The starting design is a 92-residue minibinder that lays two helices against D-erythrulose-4-phosphate isomerase from Pectobacterium atrosepticum.

Target sequence: MLSIAIGADSAAIDLKNTITDYLQQKGLTVTDYSYDPTGENPIYPDVAYTLAHAIKDGKHQRGILLCGTGIGMCIVANKVNGIRAAQCHDTYSAQRARKSNNAQVIALGARVIGPELAKEIIGAWLDAEFEGGGSAPKVEKIGYYEHQEKHQ

Starting binder: QTRKERLEAEMASLRAQIRSLEKLQQRLFARARPARLEKIRLKKAGGGGEYAGEIRALERRIAVLKDRIKALHKRISALREQLYEVMGLYEQ

At one end of the interface, binder Phe29 rests on target loop residues Met1, Leu2 and Gln61. At the other, binder Leu83, Tyr84 and Met87 cover a helical patch formed by target Glu140, Gly143, Tyr144 and His147, while binder Arg15 makes a salt bridge to that glutamate. All structures and changes in binding described here come from computation, not experiment. Each mutant is built on the best binder so far, called the working design.

The first mutant combines Tyr84→Phe and Met87→Ile. The tyrosine lies against target Gly143, Tyr144 and His147, and the methionine against Glu140 and Tyr144. Against the working design, the pair is predicted to lose on binding. Phenylalanine keeps the tyrosine's neighbours, but isoleucine no longer reaches target Glu140, and binder Glu81 loses its hydrogen bond to target His147. The shorter, branched isoleucine may fit less well, though either replacement could be responsible.

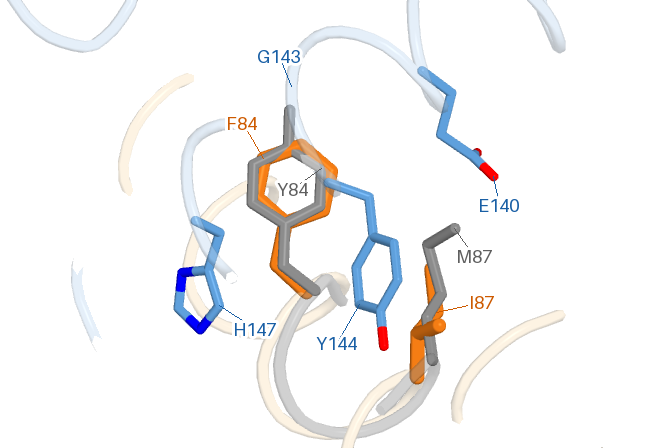
Tyr84→Phe and Met87→Ile, with old side chains in gray, new ones in orange, and target Glu140, Gly143, Tyr144 and His147 in blue. The close-ups each come from a single predicted structure, whose polar contacts are dashed; the text counts only contacts that most of the models share.

His73→Asn and Tyr84→Arg replace that same tyrosine and a histidine that touches target Gly58 and hydrogen-bonds to the backbone of target Lys56. Computed binding comes out far weaker than for the working design. The mutant cannot be placed reliably on the target, so there are no new contacts to interpret.

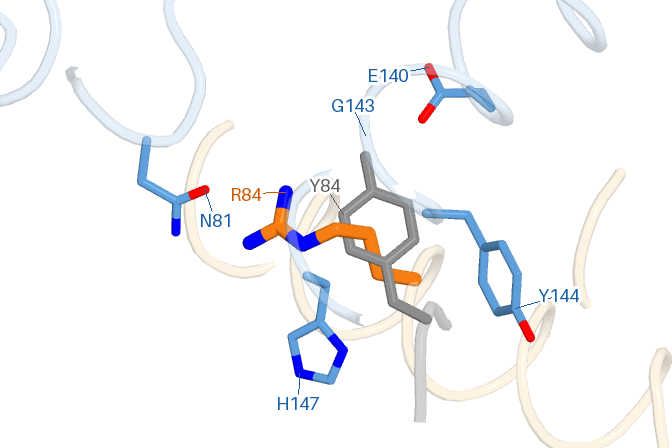
Tyr84→Arg near target Gly143, Tyr144 and His147.

Glu91→Phe replaces a residue that only grazes target Tyr144. With the working design as reference, the prediction is slightly worse. The new ring does settle against that tyrosine, while binder Lys66 gains contact with target Met1 and binder Phe29 loses it. These changes do not clearly explain the small decline.

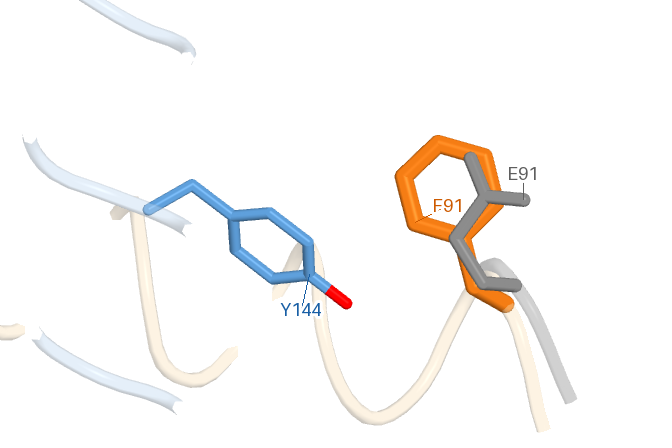
Glu91→Phe beside target Tyr144.

Phe29→Thr removes the ring on target Met1, Leu2 and Gln61, and Glu81→Thr removes the hydrogen-bond partner of target His147. Against the working design, the prediction is a likely tie. Binder Thr81 hardly reaches the histidine, but binder Thr29 stays on target Met1 and Leu2, and both its backbone and binder Arg36 hydrogen-bond to the Met1 backbone. These gains may offset the losses. The starting design stays in place.

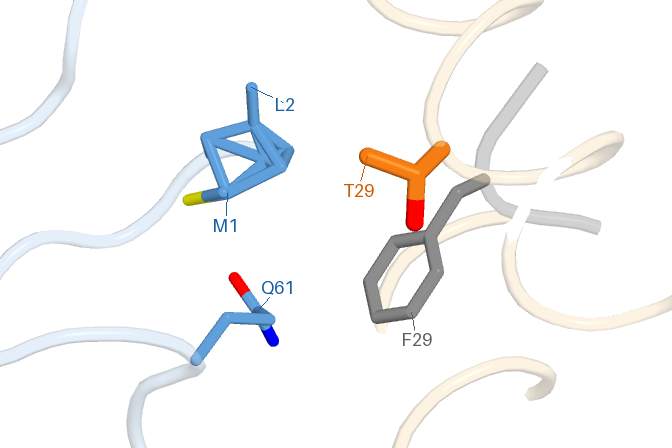
Phe29→Thr among target Met1, Leu2 and Gln61.

Glu81→Lys and Tyr84→Arg change two neighbours of target His147, one hydrogen-bonded to it and one packed against it. Modelled binding comes out far weaker than for the working design, with no dependable bound structure. Both mutants carrying Arg84 fare this way, which suggests that a flexible, charged side chain substitutes poorly for the ring, although neither tests it alone.

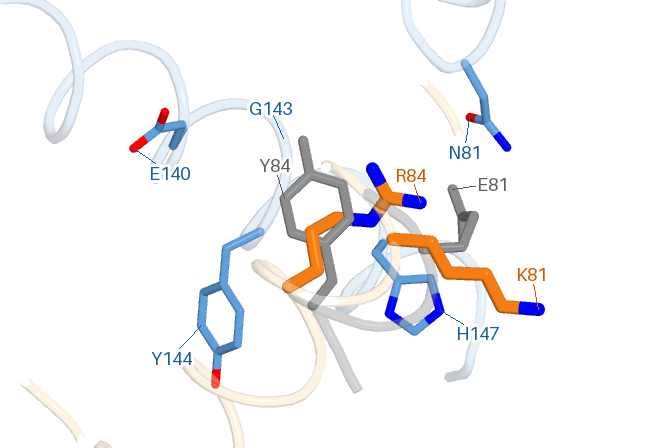
Glu81→Lys and Tyr84→Arg near target Asn81, Gly143, Tyr144 and His147.

Next come Arg33→Glu and His73→Ala. The arginine has no lasting partner on the target, whereas the histidine engages target Lys56 and Gly58. Compared with the working design, this mutant is predicted to bind better, and both replacements are carried forward. Binder Glu33 lies against target Met1 and Ser3 and hydrogen-bonds to Ser3 and Thr29, while the alanine makes only faint contact. The binder shifts, moving its Phe29 off target Met1 and Leu2 and onto Ser3, Lys59 and His60. A carboxylate is a good acceptor for serine and threonine hydroxyls, and the smaller alanine may allow the shift, but their contributions cannot be separated.

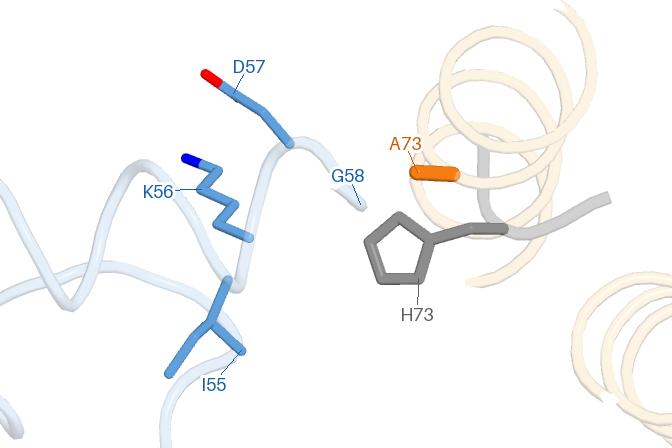
His73→Ala beside target Lys56, Asp57 and Gly58.

Phe29→Tyr adds a hydroxyl to the ring now seated among target Ser3, Lys59, His60 and Gln61. Against the working design, it is expected to lose on binding. The tyrosine lies on target Leu2 and Gln61 and hydrogen-bonds to the backbones of target Met1 and Gly58, while binder Glu33 loses its bond to target Thr29. Accommodating the hydroxyl apparently draws the ring from its seat, at a cost the new bonds do not repay.

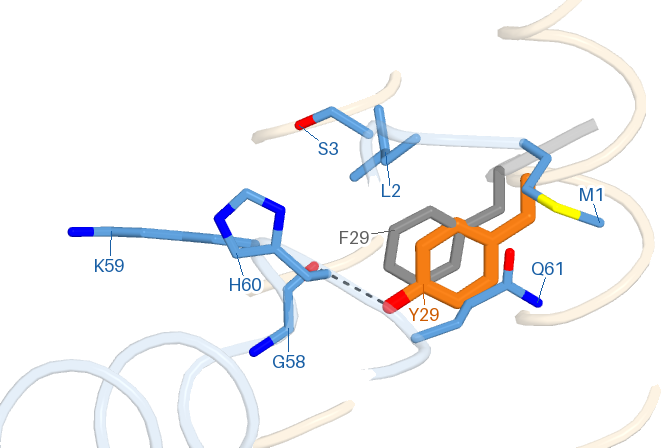
Phe29→Tyr with target Met1 to Ser3 and Gly58 to Gln61.

Lys70→Tyr changes a residue that skims target Asp57, and Tyr84→Ser removes the ring over target Gly143, Tyr144 and His147. Predicted binding comes out weaker than for the working design. The new tyrosine meets target Gly58 and Lys59, but the serine misses Gly143, and binder Phe29 leaves target Ser3, Lys59 and His60. Lost packing at both ends probably outweighs the gain.

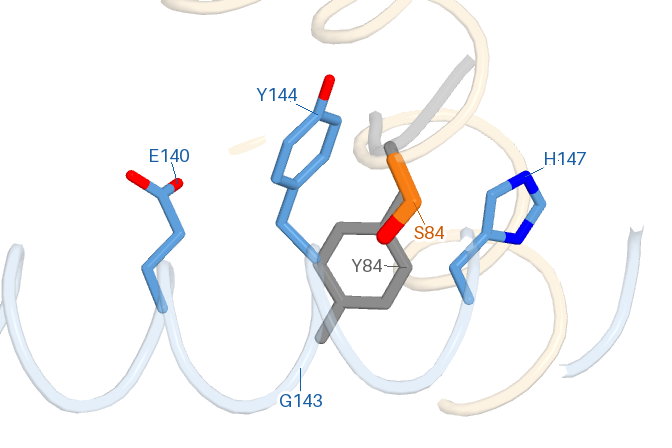
Tyr84→Ser near target Gly143, Tyr144 and His147.

Lys70→Arg and Gly88→Ala alter residues in marginal contact with target Asp57 and Tyr144, respectively. Set beside the working design, the mutant is computed to be about equivalent, and it is not kept. The arginine reaches target Lys59, while the alanine still only brushes the surface. Both positions seem to tolerate modest changes.

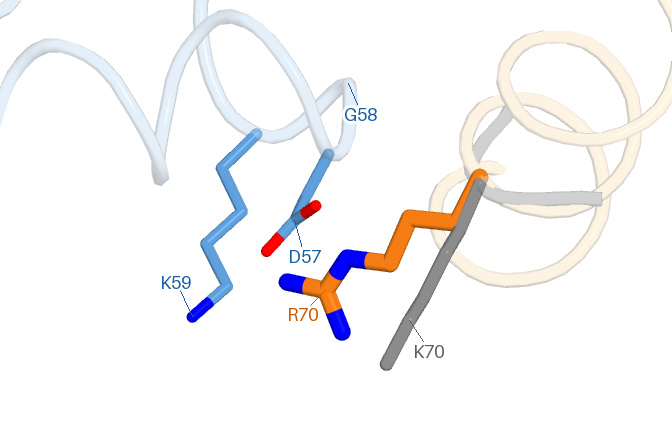
Lys70→Arg beside target Asp57, Gly58 and Lys59.

Gln25→Arg and Gln26→Glu replace adjacent glutamines, the first without a stable target contact and the second hydrogen-bonded to target Gln61. Against the working design, they are predicted to lose on binding. The arginine finds no partner and the glutamate keeps the bond, but binder Phe29 slips from target Ser3 and Lys59, and binder Glu33 stops packing against target Met1. The cost may therefore be indirect.

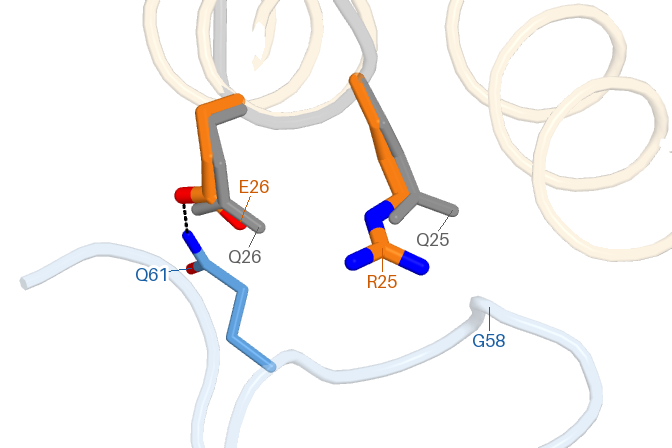
Gln25→Arg and Gln26→Glu with target Gly58 and Gln61.

Ile69→Tyr and Met87→Tyr put rings in place of the isoleucine on target Gly58 and the methionine on target Glu140 and Tyr144. Computed binding comes out far weaker than for the working design. Binder Tyr69 still meets the glycine, but Tyr87 trades target Glu140 for Lys141, and binder Phe29 is unseated. The added bulk plausibly distorts the fit, and new salt bridges to target Lys141 and Lys150 do not rescue it.

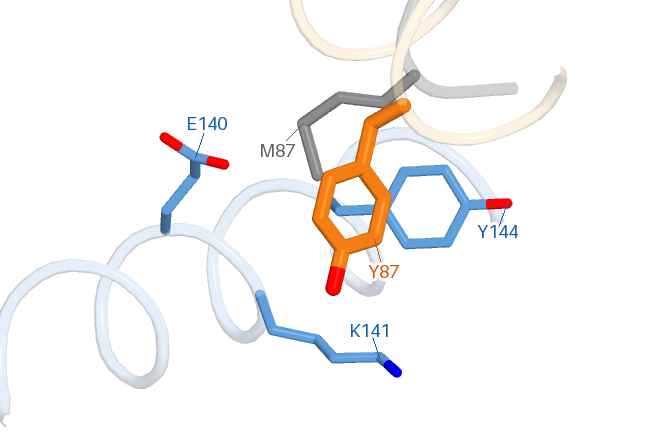
Met87→Tyr near target Glu140, Lys141 and Tyr144.

Lys66→Met changes a residue that touches target Leu2 in the starting design but has no consistent partner in the working design. The prediction is slightly better, and the replacement is kept. Methionine lies against target Lys59, with the other contacts unchanged. It probably suits the hydrocarbon stem of that lysine, and it also removes a nearby positive charge.

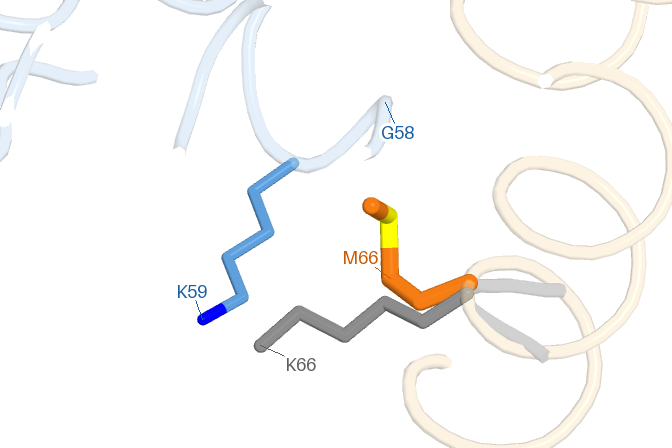
Lys66→Met beside target Gly58 and Lys59.

Arg36→Trp is paired with Met87→His. The arginine hydrogen-bonds to target Ser3 and touches Thr29, and the methionine spans target Glu140 and Tyr144. Against the working design, the pair is predicted to lose heavily. Tryptophan contacts target Met1 instead, histidine sits on target Lys141 and Tyr144, and binder Phe29 leaves target Lys59 and His60. Every replacement of binder Met87 gives up target Glu140, hinting that this contact matters, though each comes with a second change.

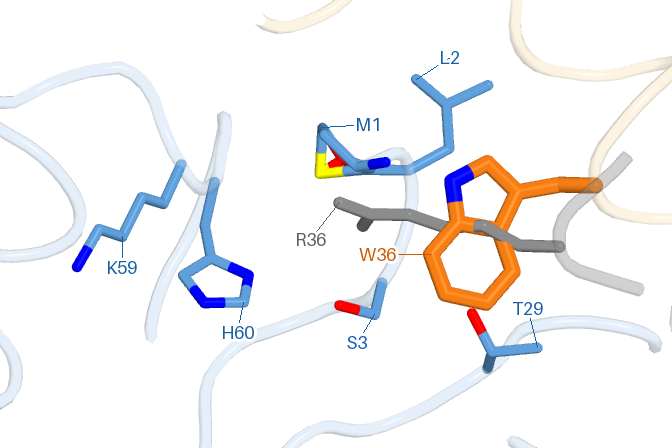
Arg36→Trp near target Met1, Ser3 and Thr29.

Gly88→Ile adds a side chain where the binder just brushes target Tyr144. Modelled binding comes out about equal to that of the working design, which is retained. Isoleucine packs against the tyrosine, and binder Glu91 gains polar contacts with target Lys141 and Tyr144. The contacts do not show why this brings no benefit.

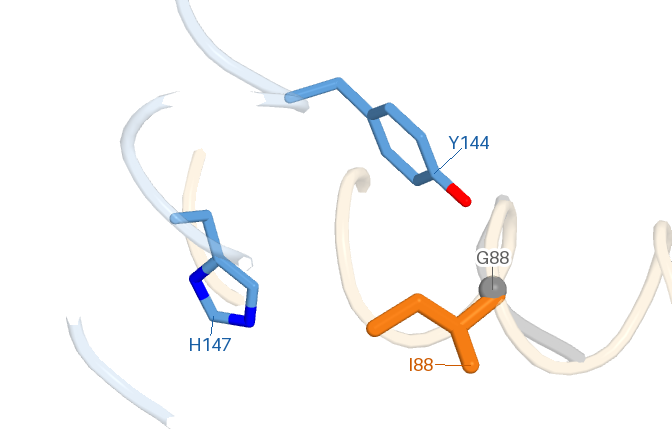
Gly88→Ile beside target Tyr144 and His147.

Ile69→His alone replaces the side chain resting on target Gly58. Relative to the working design, the prediction is far worse. Histidine makes only glancing contact with target Gly58 and Gln61, and the binder shifts: its Gln26 loses the bond to target Gln61, and its Phe29 leaves target Lys59 and His60. Glycine exposes the backbone to close packing, and an aliphatic side chain seems to fit there better than a polar ring.

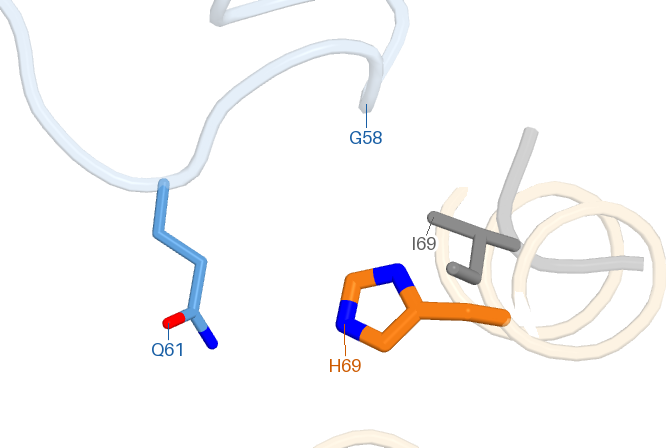
Ile69→His beside target Gly58 and Gln61.

Phe29→Ser removes the ring from among target Ser3, Lys59, His60 and Gln61. Against the working design, it is expected to lose by a wide margin. Serine touches only target Leu2, and binder Gln26 and Glu33 lose their hydrogen bonds to target Gln61 and Ser3, respectively. The ring likely steadies its neighbours as well as filling space. The earlier tie with threonine here involves a second replacement and the starting pose, where the ring sits elsewhere and may matter less.

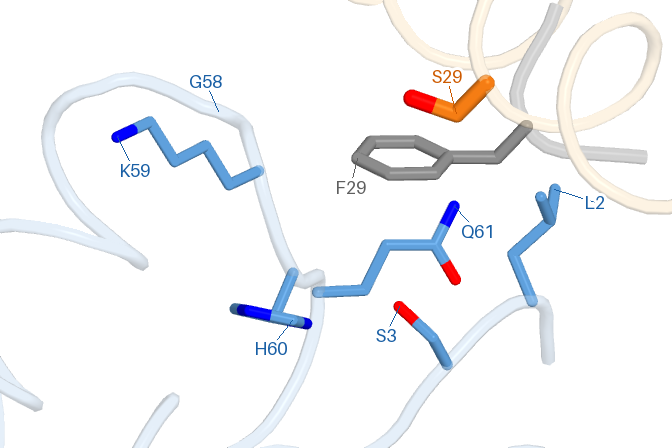
Phe29→Ser with target Leu2, Ser3, Lys59, His60 and Gln61.

Arg36→Lys and Lys70→Ala replace the arginine on target Ser3 and Thr29 and a lysine that now lies against target Lys59. Predicted binding comes out stronger than for the working design, and both are kept. Neither new side chain makes much contact, binder Leu37 gains packing against target Thr29, and binder Glu33 loses its bond to target Ser3. The contacts offer little explanation, though removing a positive charge beside target Lys59 may help.

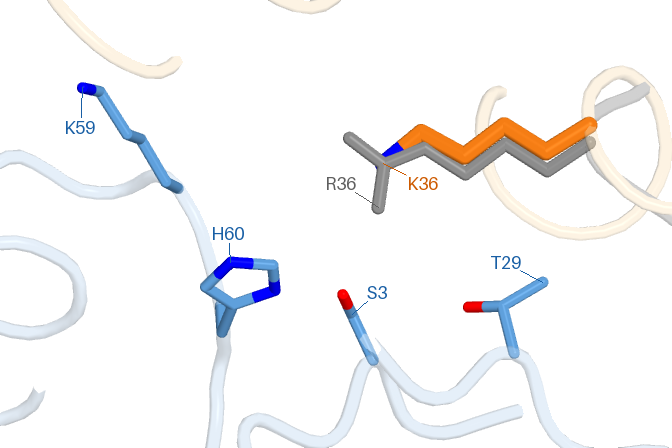
Arg36→Lys near target Ser3, Thr29 and Lys59.

This mutant is the best design overall, carrying Arg33→Glu, Arg36→Lys, Lys66→Met, Lys70→Ala and His73→Ala. It is predicted to bind far better than the starting design, through a confidently modelled interface.

Final binder: QTRKERLEAEMASLRAQIRSLEKLQQRLFARAEPAKLEKIRLKKAGGGGEYAGEIRALERRIAVLMDRIAALAKRISALREQLYEVMGLYEQ

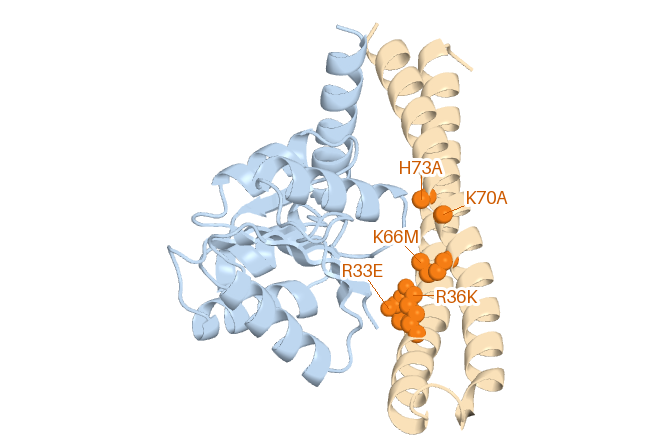
The final complex, with the target in pale blue, the binder in pale orange, and side chains that differ from the start as orange spheres.

On the target's loops, the predictions favor a binder with phenylalanine at 29, seated among target Ser3, Lys59, His60 and Gln61, and isoleucine at 69 against target Gly58. Around these, binder Gln26 and Glu33 supply hydrogen bonds to target Gln61 and Thr29, and binder Leu37 adds nonpolar packing. Uncharged side chains appear to suit the area around target Lys59: methionine at binder position 66 and, on the evidence of paired replacements, alanine at 70 and 73.

On the target's helical patch, the predictions favor keeping binder Tyr84 over target Gly143, Tyr144 and His147, and the flexible, nonpolar Met87 across target Glu140 and Tyr144, supported by binder Arg15, Glu81 and Leu83. In the final pose they argue against tyrosine or serine at binder position 29 and histidine at 69. Less directly, they also disfavor arginine or serine at 84 and branched or ring-bearing side chains at 87. Extra packing from binder positions 88 and 91 brings no predicted gain, and new contacts elsewhere do not make up for unseating binder Phe29.